Tuning a nanobody against an HTH LytTR-type domain-containing protein

The target is an HTH LytTR-type domain-containing protein from Bacillales: MIRVGLVDDERLDLEKMVAIMKQIEGVEMVFATQSSEEAYREIKKNEIIFIERTGRTTTIVTTGEKYTTYQTLNELEKKLVERDFFRSHRSFIINIHYVKNFSLYTKHSYLVSFYQTKDTAMMSKEKMEEFQAKYF

The starting nanobody, numbered sequentially along its chain, is: QVQLVESGGGLVQAGGSLRLSCAASGSISNYLGTGWYRQAPGKQRELVAAIFITGSIKYADSVKGRFTISRDNAKNTVYLQMNSLKPGDTAVYYCNLGPPGLRGGDRYWGQGTQVTVSS

In silico complex, binder last:
């Protein structure tokens, strides 16, 4: 069961996505809102583990539920004012406090594993070098 | 939990050499890095050498050319070869595993091994 929160500041686009998601089996809608402030209050009930961009949607993985938004990682970075988040890859933002370990994935990338979820993120080699210089 | 045990410290005359070893109780290959720090009495703990998951190596300026870090992932062991030792190298040397700054203790430290360099 995937639980989905939708955030879009254009009402017509939000209504279209809600209608689409209601047709998908295995998905439960937990909220739909035009307000980014309201969406962040709902998300703050749990800690964020990592954020992934896939196509036009962004998934926020938390210690509790997963949330979905159309906001880009660049937009979300501006709203994540805490120093504990790191842009690990063009498609990922990670919370450094939940990082468990790394494993080599390709010549140029690493998988990032976390506490409290089986899901993984990616770290590019360039970002790994930045990460080790900053946090080691 | 990973435990780190240092060995190879001792008393040595200036100009001499020592080889430190750090044996880990589990795999070291999945952590951000591993390395050696040292702390002399009354001073802050300082990085001596590190080898990172990417393979890059960092040395403190004060030890470049004299110290060499290496690792054996199959044996879960990190080494520090210390040559041309000086009295200023006298300190407790600690092995370290993991990224610094993580909440809740994904950094592991050994108990340390004393290195004393006499003039």
């Amino acid at each position: 069961m995937i639980r989905v929160g939708l955030v879009d500041d254009e009402r017509l686009d939000l209504e279209k996505m809600v209608a689409i998601m209601k047709q998908i089996e295995g998905v439960e809608m937990v909220f739909a809102t035009q307000s980014s402030e309201e969406a962040y209050r709902e998300i703050k009930k749990n800690e964020i583990i990592f954020i992934e961009r896939t196509g036009r949607t962004t998934t926020i993985v938390t210690t509790g539920e997963k949330y979905t938004t159309y906001q880009t990682l660049n937009e979300l970075e501006k709203k994540l004012v805490e120093r504990d988040f790191f842009r690990s890859h063009r498609s990922f933002i990670i919370n450094i406090h939940y990082v468990k370990n790394f494993s080599l994935y390709t010549k140029h990338s690493y998988l990032v594993s976390f506490y409290q979820t089986k899901d993984t993120a990616m770290m590019s080699k360039e970002k790994m070098e930045e990460f080790q210089a900053k946090y080691f | 939990q990973v435990q780190l045990v240092e060995s190879g410290g001792g008393l040595v005359q200036a100009g001499g050499s020592l080889r430190l070893s750090c044996a880990a109780s589990g795999s070291i290959s999945n952590y951000l890095g591993t390395g050696w720090y040292r702390q002399a009495p009354g001073k802050q703990r300082e990085l001596v050498a590190a080898i990172f998951i990417t393979g890059s190596i960092k040395y403190a300026d004060s030890v470049k050319g004299r110290f060499t870090i290496s690792r054996d992932n199959a044996k879960n062991t990190v080494y520090l070869q210390m040559n041309s030792l000086k009295p200023g190298d006298t300190a407790v040397y600690y092995c370290n595993l993991g990224p610094p700054g993580l909440r809740g203790g994904d950094r592991y430290w050994g108990q340390g091994t004393q290195v004393t360099v006499s003039s």

All structures and binding outcomes here are predictions, with no measurements behind them.

After Thr34Leu/Thr54Asn/Pro100Ile, how well is the nanobody predicted to bind? Far less well than before. In the starting design, its Thr54 lies against the target's Met128 and Glu129 and hydrogen-bonds to Gln132, while its Pro100 rests on target Tyr135 and its Thr34 grazes target Phe136. The variant cannot be placed reliably, so no one mutation can be blamed.

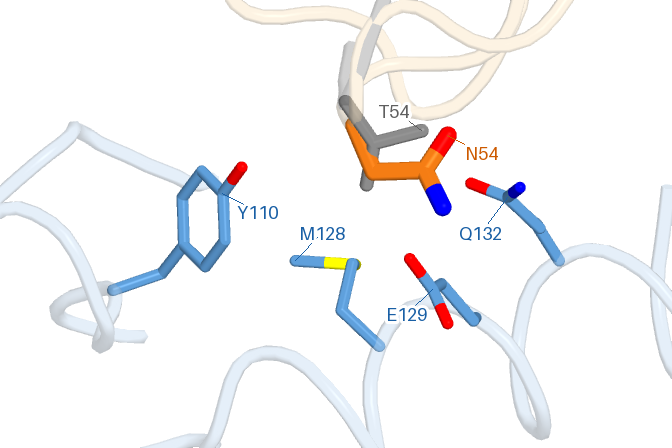
Thr54Asn laid onto the earlier pose near target Met128, Glu129 and Gln132, with the old side chain gray, the new one orange and target residues blue. Only one of the repeated predictions is pictured each time, with dashes for its possible hydrogen bonds; a bond that most other predictions lack is treated as absent in the text.

Is Thr34Arg/Phe52Ile/Arg103Lys a gain, a loss or a wash? A large predicted loss, with no dependable pose. Binder Phe52 normally sits against target Gln132 and Phe136, and binder Arg103 forms a salt bridge with target Glu47 while leaning on His97. Lysine keeps the charge but changes its geometry, and isoleucine gives up an aromatic ring. Either could matter, as could the new charge at position 34.

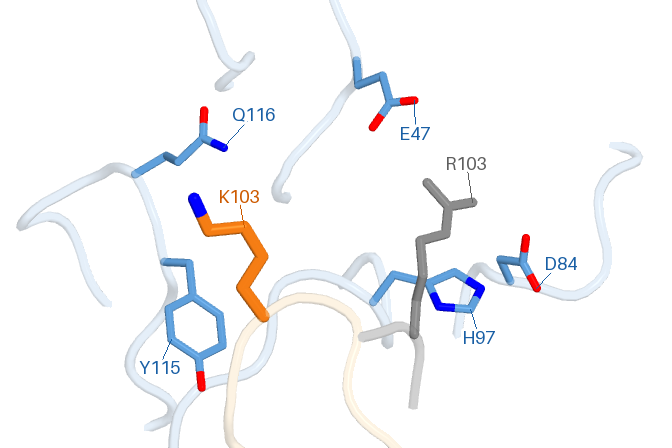
Arg103Lys laid onto the earlier pose, with target Glu47, Asp84 and His97.

Is Leu32Arg/Leu102Val likely to gain or lose affinity? It is predicted to lose a great deal. The binder's Leu32 nestles among the target's Phe102, Phe131, Gln132 and Phe136, whereas its Leu102 only brushes target Ile96 and His97. No clear pose emerges, but a charge in that largely aromatic patch is a plausible cause.

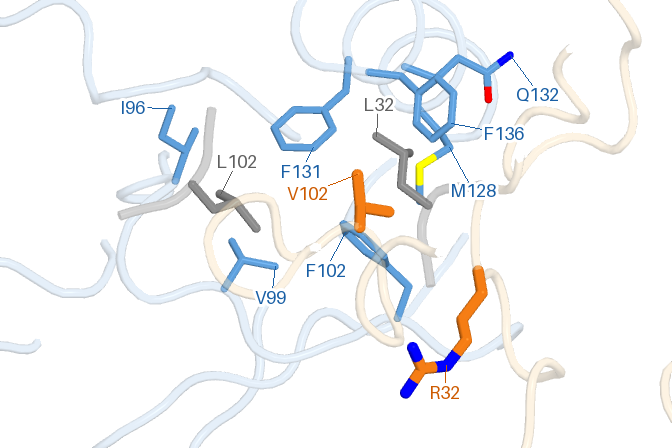
Leu32Arg/Leu102Val laid onto the earlier pose, with target Ile96, Phe102, Phe131 and Phe136.

How does predicted binding fare after Asn30Tyr/Leu32His/Pro100Tyr? Far worse, and the binding mode is uncertain. Binder Asn30 originally touches target Asn101 and hydrogen-bonds to the backbone of target Phe102. Tyrosine may fit poorly there or at position 100, and histidine brings polarity to the hydrophobic seat of binder Leu32.

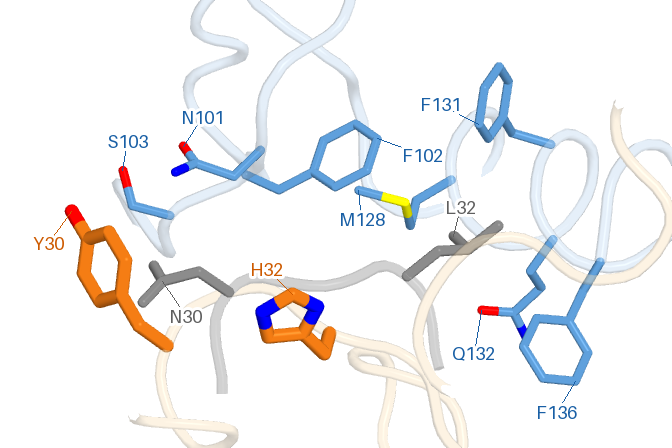
Asn30Tyr/Leu32His laid onto the earlier pose, with target Asn101, Phe102, Phe131 and Phe136.

A quick check on Gly33Trp/Thr34Trp: gain, loss or wash? A large computed loss. Both original binder residues just reach target Phe136. Two tryptophans may need more room than this spot offers, although there is no trustworthy pose to confirm a clash.

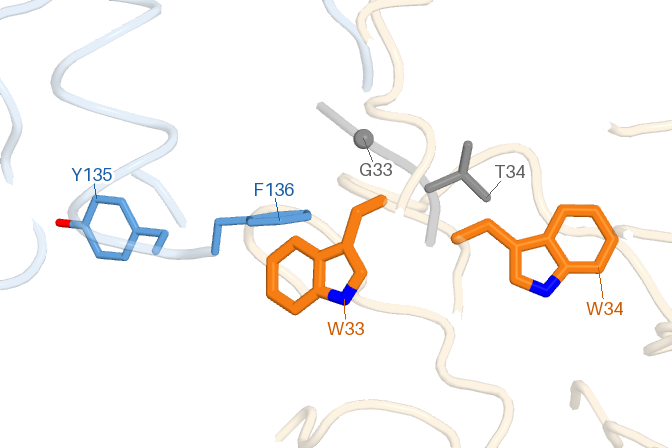
Gly33Trp/Thr34Trp with target Tyr135 and Phe136.

Should Leu32Val/Gly98Glu raise or lower affinity? It is expected to lower it sharply, and the variant has no settled placement. Valine shortens the binder's reach into the aromatic patch. Glutamate adds a charge where binder Gly98 skims target Phe136, a ring that probably offers little in return for the water a carboxylate must shed.

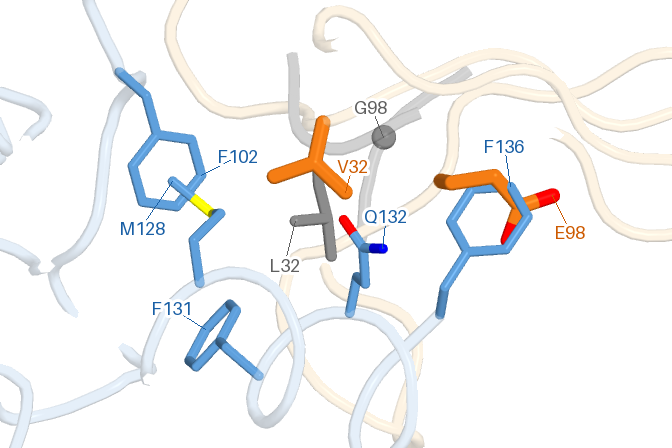
Leu32Val/Gly98Glu laid onto the earlier pose, with target Phe102, Phe131 and Phe136.

With Leu32Ile/Thr34Asp, how well is the nanobody expected to bind? Less well, though the drop is smaller than in the earlier steps. The pose is again unreliable. Isoleucine is as hydrophobic as leucine but branches closer to the backbone, so the cost may lie in shape, or in bringing an aspartate near target Phe136.

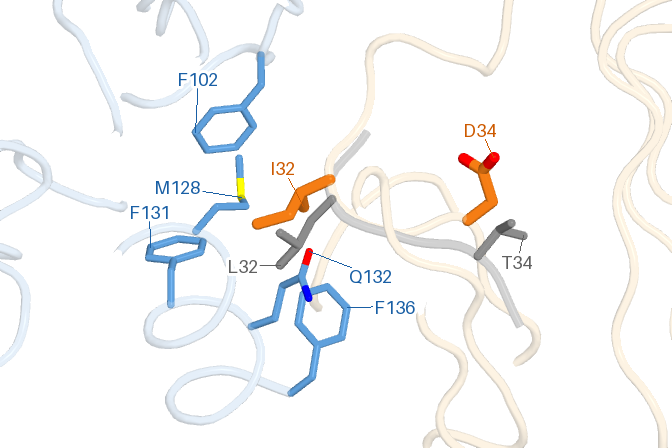
Leu32Ile/Thr34Asp with target Phe102, Phe131, Gln132 and Phe136.

Does Leu32Phe/Thr54Leu/Pro100Ala come out ahead, behind or level? Far behind in the prediction, with no convincing pose. Leucine lacks the hydroxyl that binder Thr54 can offer target Gln132, phenylalanine may crowd position 32, and alanine gives up proline's stiffness beside target Tyr135. This step cannot separate those effects.

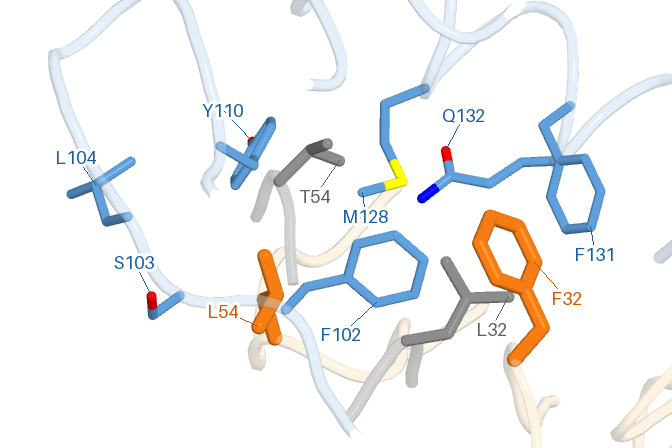
Leu32Phe/Thr54Leu with target Phe102, Tyr110, Met128, Phe131 and Gln132.

Is affinity likely to rise or fall with Tyr31Gln/Leu32Gly? It is predicted to fall. Binder Gly32 only skims target Phe102 and Phe136, and position 31 trades a faint contact with target Phe102 for faint ones with Lys100 and Asn101. Binder Pro99 now meets target Val99 and Phe102, but binder Ala50 leaves target Phe136. The lost hydrophobic packing probably outweighs what is gained.

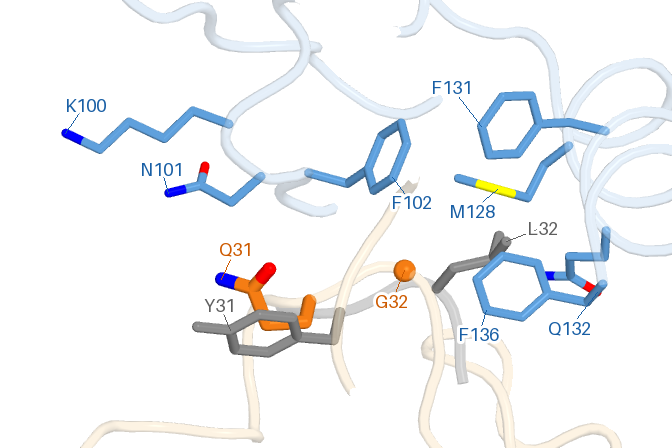
Tyr31Gln/Leu32Gly with target Lys100, Asn101, Phe102 and Phe136.

After Gly33Arg/Phe52Trp/Gly98Ser, how strong is the predicted binding? Much weaker than before. All three binder positions border target Phe136, with Phe52 making the firmest contact. Each mutation adds bulk, and one adds charge, so crowding around that ring is a reasonable guess in the absence of a reliable pose.

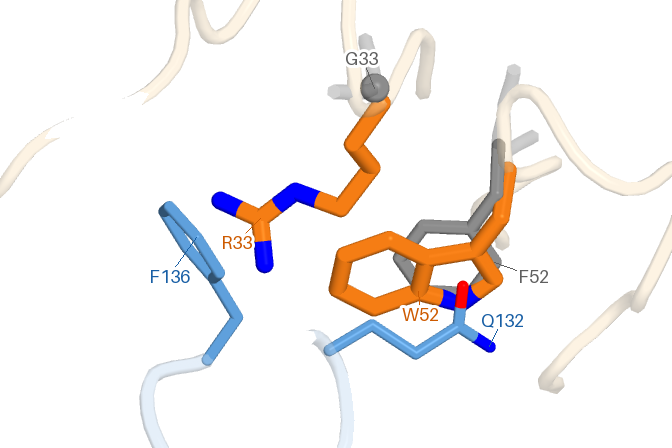
Gly33Arg/Phe52Trp with target Gln132 and Phe136.

Gain, loss or wash for Asn30Leu/Gly98Asp/Arg103Ile? A heavy predicted loss, with the placement unresolved. Leucine cannot make the side-chain hydrogen bond to the backbone of target Phe102, and isoleucine cannot pair with target Glu47. Aspartate also puts a charge near target Phe136, so there are several possible causes.

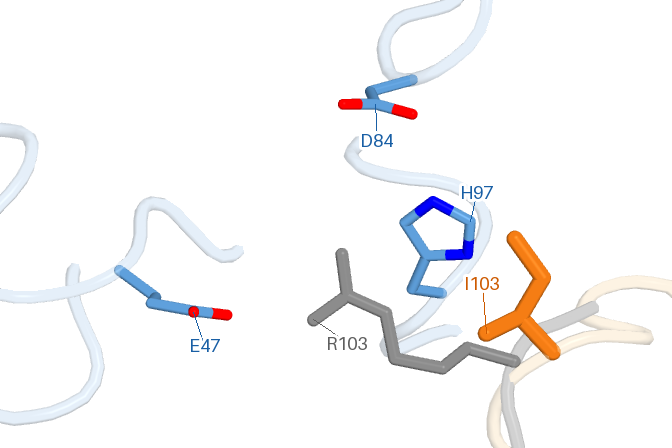
Arg103Ile with target Glu47, Asp84 and His97.

Would Thr34Arg/Thr54Val/Arg103His strengthen or weaken binding? It is computed to weaken it greatly. Valine resembles threonine in shape but has no hydroxyl for target Gln132, and the shorter, mostly neutral histidine is a poor partner for target Glu47. Arginine may also sit badly by target Phe136. These remain inferences, since no firm pose is found.

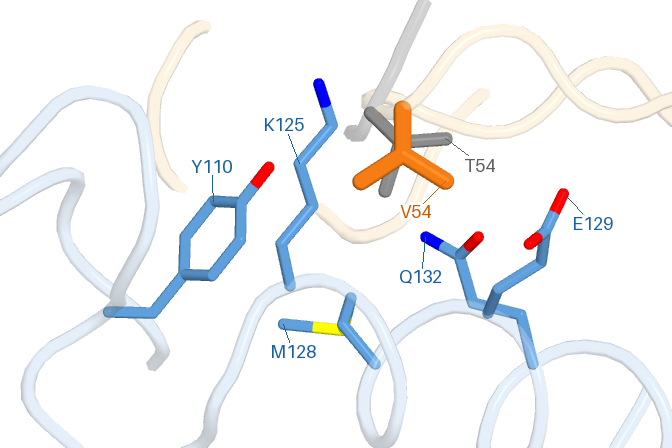
Thr54Val with target Met128, Glu129 and Gln132.

How well should the nanobody bind after Phe52Asn/Asp106Asn? Far less well, by prediction, and without a dependable pose. Binder Asp106 has no lasting contact with the target, so suspicion falls on removing the ring that covers target Gln132 and Phe136. An indirect effect of position 106 on its loop remains possible.

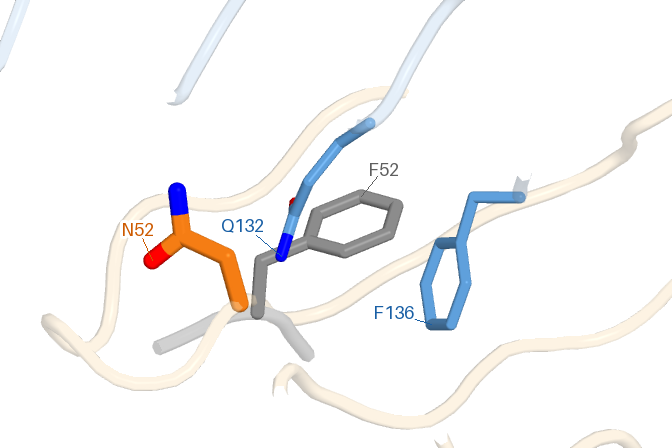
Phe52Asn with target Gln132 and Phe136.

Does Phe52Trp/Ser56Met/Arg103Gly help, hurt or change nothing? It hurts predicted binding badly and leaves the pose in doubt. Methionine cannot reproduce the hydrogen bond from binder Ser56 to target Gln132, and glycine removes the side chain that reaches target Glu47 and His97. Tryptophan stays aromatic but may be too large for position 52. The starting sequence is still the best design so far.

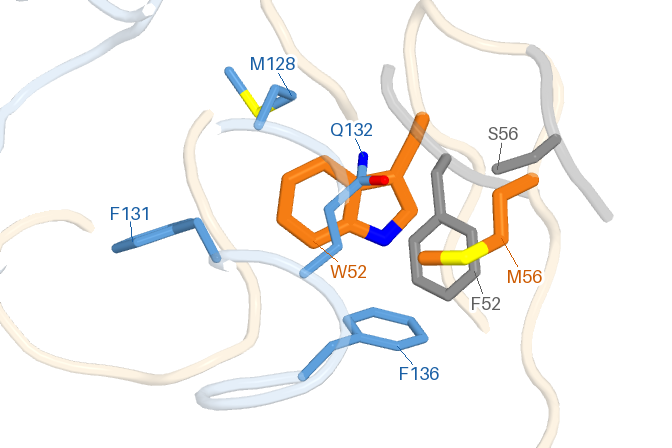
Phe52Trp/Ser56Met with target Met128, Phe131, Gln132 and Phe136.

Is Asn30Gln/Thr34Met/Gly105Leu likely to gain or lose affinity? It is predicted to gain, and all three mutations are carried forward. Where binder Gly105 had no stable contact, leucine settles against target Ile96 and Tyr135. Binder Gln30 still touches target Asn101 and pairs backbone to backbone with target Phe102, though the side-chain bond is gone, and binder Met34 only grazes target Phe136. Elsewhere, binder Leu32 trades target Phe102 for Met128, and binder Arg103 lets go of target Glu47 and His97. The new hydrophobic contact at 105 is the likeliest source of the gain, but it is not tested alone.

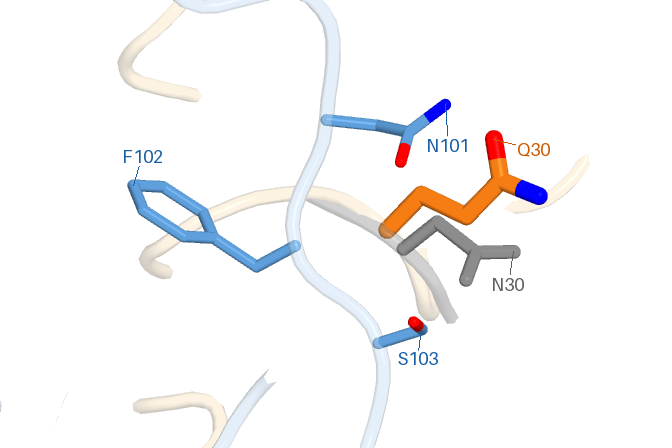
Asn30Gln with target Asn101, Phe102 and Ser103.

With Gly98Val/Pro100Val added, how well is this design predicted to bind? Better than before, making it the best design so far. Binder Val98 presses on target Phe136 and binder Val100 on target Phe102, where glycine and proline made only glancing contacts. Small hydrophobic side chains plausibly fill gaps beside these rings. Binder Gln30 swaps its backbone pairing with target Phe102 for a side-chain bond to that backbone. Binder Leu32 exchanges target Met128 and Phe136 for Tyr135, and binder Thr54 adds packing against target Gln132.

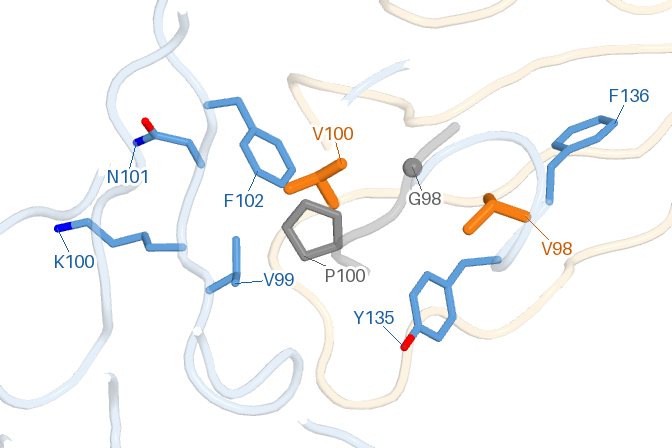
Gly98Val/Pro100Val with target Val99, Phe102, Tyr135 and Phe136.

Is Phe52Thr/Ile53Ser/Asn96Phe a gain, a loss or a wash? A large predicted loss, so it is set aside. Binder Thr52 still meets target Gln132 and Phe136, and both it and binder Ser53 hydrogen-bond to that glutamine. Position 96 touches target Phe136 before and after, and the binder gains some contacts with target Phe102 and Tyr135. However, binder Ile53's hold on target Phe102 and Met128 disappears, binder Thr54 stops packing against target Met128 and Gln132, and binder Ser56 loses its hydrogen bond. The new polar bonds apparently cannot repay these losses.

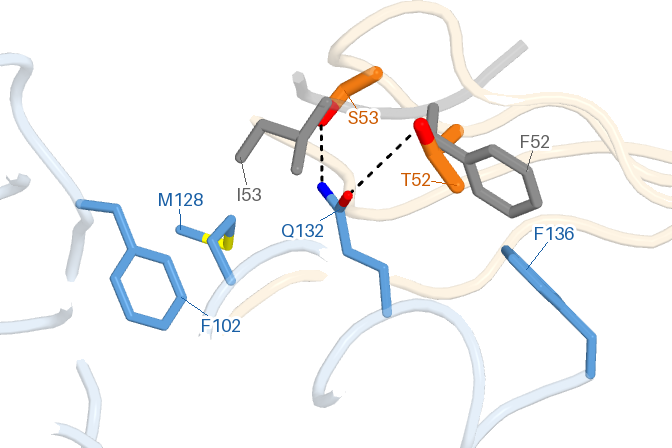
Phe52Thr/Ile53Ser with target Phe102, Met128, Gln132 and Phe136.

Should Tyr31Ile/Asp106Pro raise or lower affinity? It is expected to raise it, and both mutations are kept. Neither position touches the target steadily before or after, so direct contacts do not explain the result. Binder Thr54 and Ser56 gain hydrogen bonds to target Glu129, while the serine loses its bond to target Gln132 and binder Arg103 loses one to the backbone of target His97. Proline may stiffen its loop, but that is conjecture.

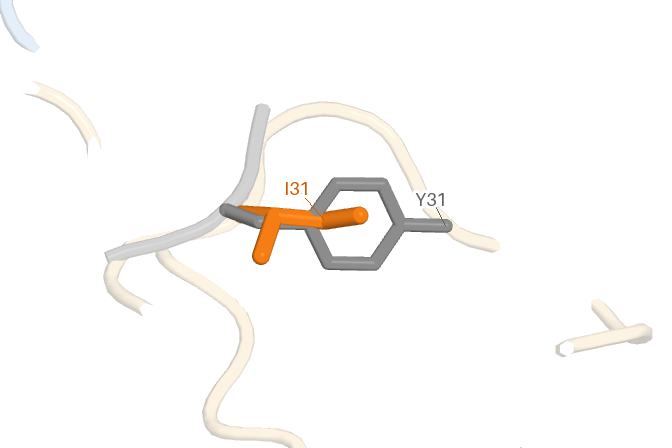
Tyr31Ile, with no target residue close enough to be drawn.

The best design overall carries Asn30Gln/Tyr31Ile/Thr34Met/Gly98Val/Pro100Val/Gly105Leu/Asp106Pro. It has a confidently modelled interface and is predicted to bind far better than the start.

Its sequence is: QVQLVESGGGLVQAGGSLRLSCAASGSISQILGMGWYRQAPGKQRELVAAIFITGSIKYADSVKGRFTISRDNAKNTVYLQMNSLKPGDTAVYYCNLVPVGLRGLPRYWGQGTQVTVSS

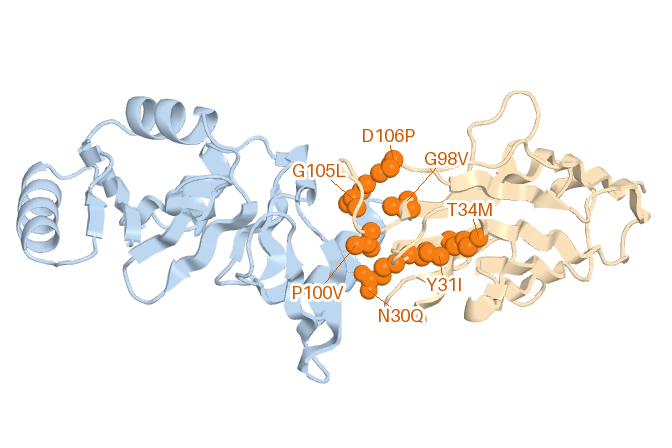
The whole final complex, with the target pale blue, the binder pale orange and side chains that differ from the start as orange spheres.

The predictions favor a binder that covers the target's Phe102, Phe131, Tyr135 and Phe136, along with Ile96 and Met128, using well-fitted hydrophobic side chains. On the binder, that means leucine at 32, phenylalanine at 52 and isoleucine at 53, extended by valines at 98 and 100 and leucine at 105. Binder Ala50, Asn96 and Arg107 help surround target Phe136.

Around this core, the predictions favor matched polar groups: an amide at binder position 30 for the backbone of target Phe102, and small hydroxyl side chains at 54 and 56 for target Glu129 and Gln132. Binder Arg103 again meets target Glu47 and His97 in the final model. Every variant replacing it fares worse, although one improved design lacks its salt bridge.

The predictions argue against resizing binder Leu32 or Phe52 or making them polar, removing the hydroxyls at 54 and 56, and placing charges or very large rings at 33, 34 or 98 beside target Phe136. Because every step combines mutations, these preferences describe combinations more securely than any single residue.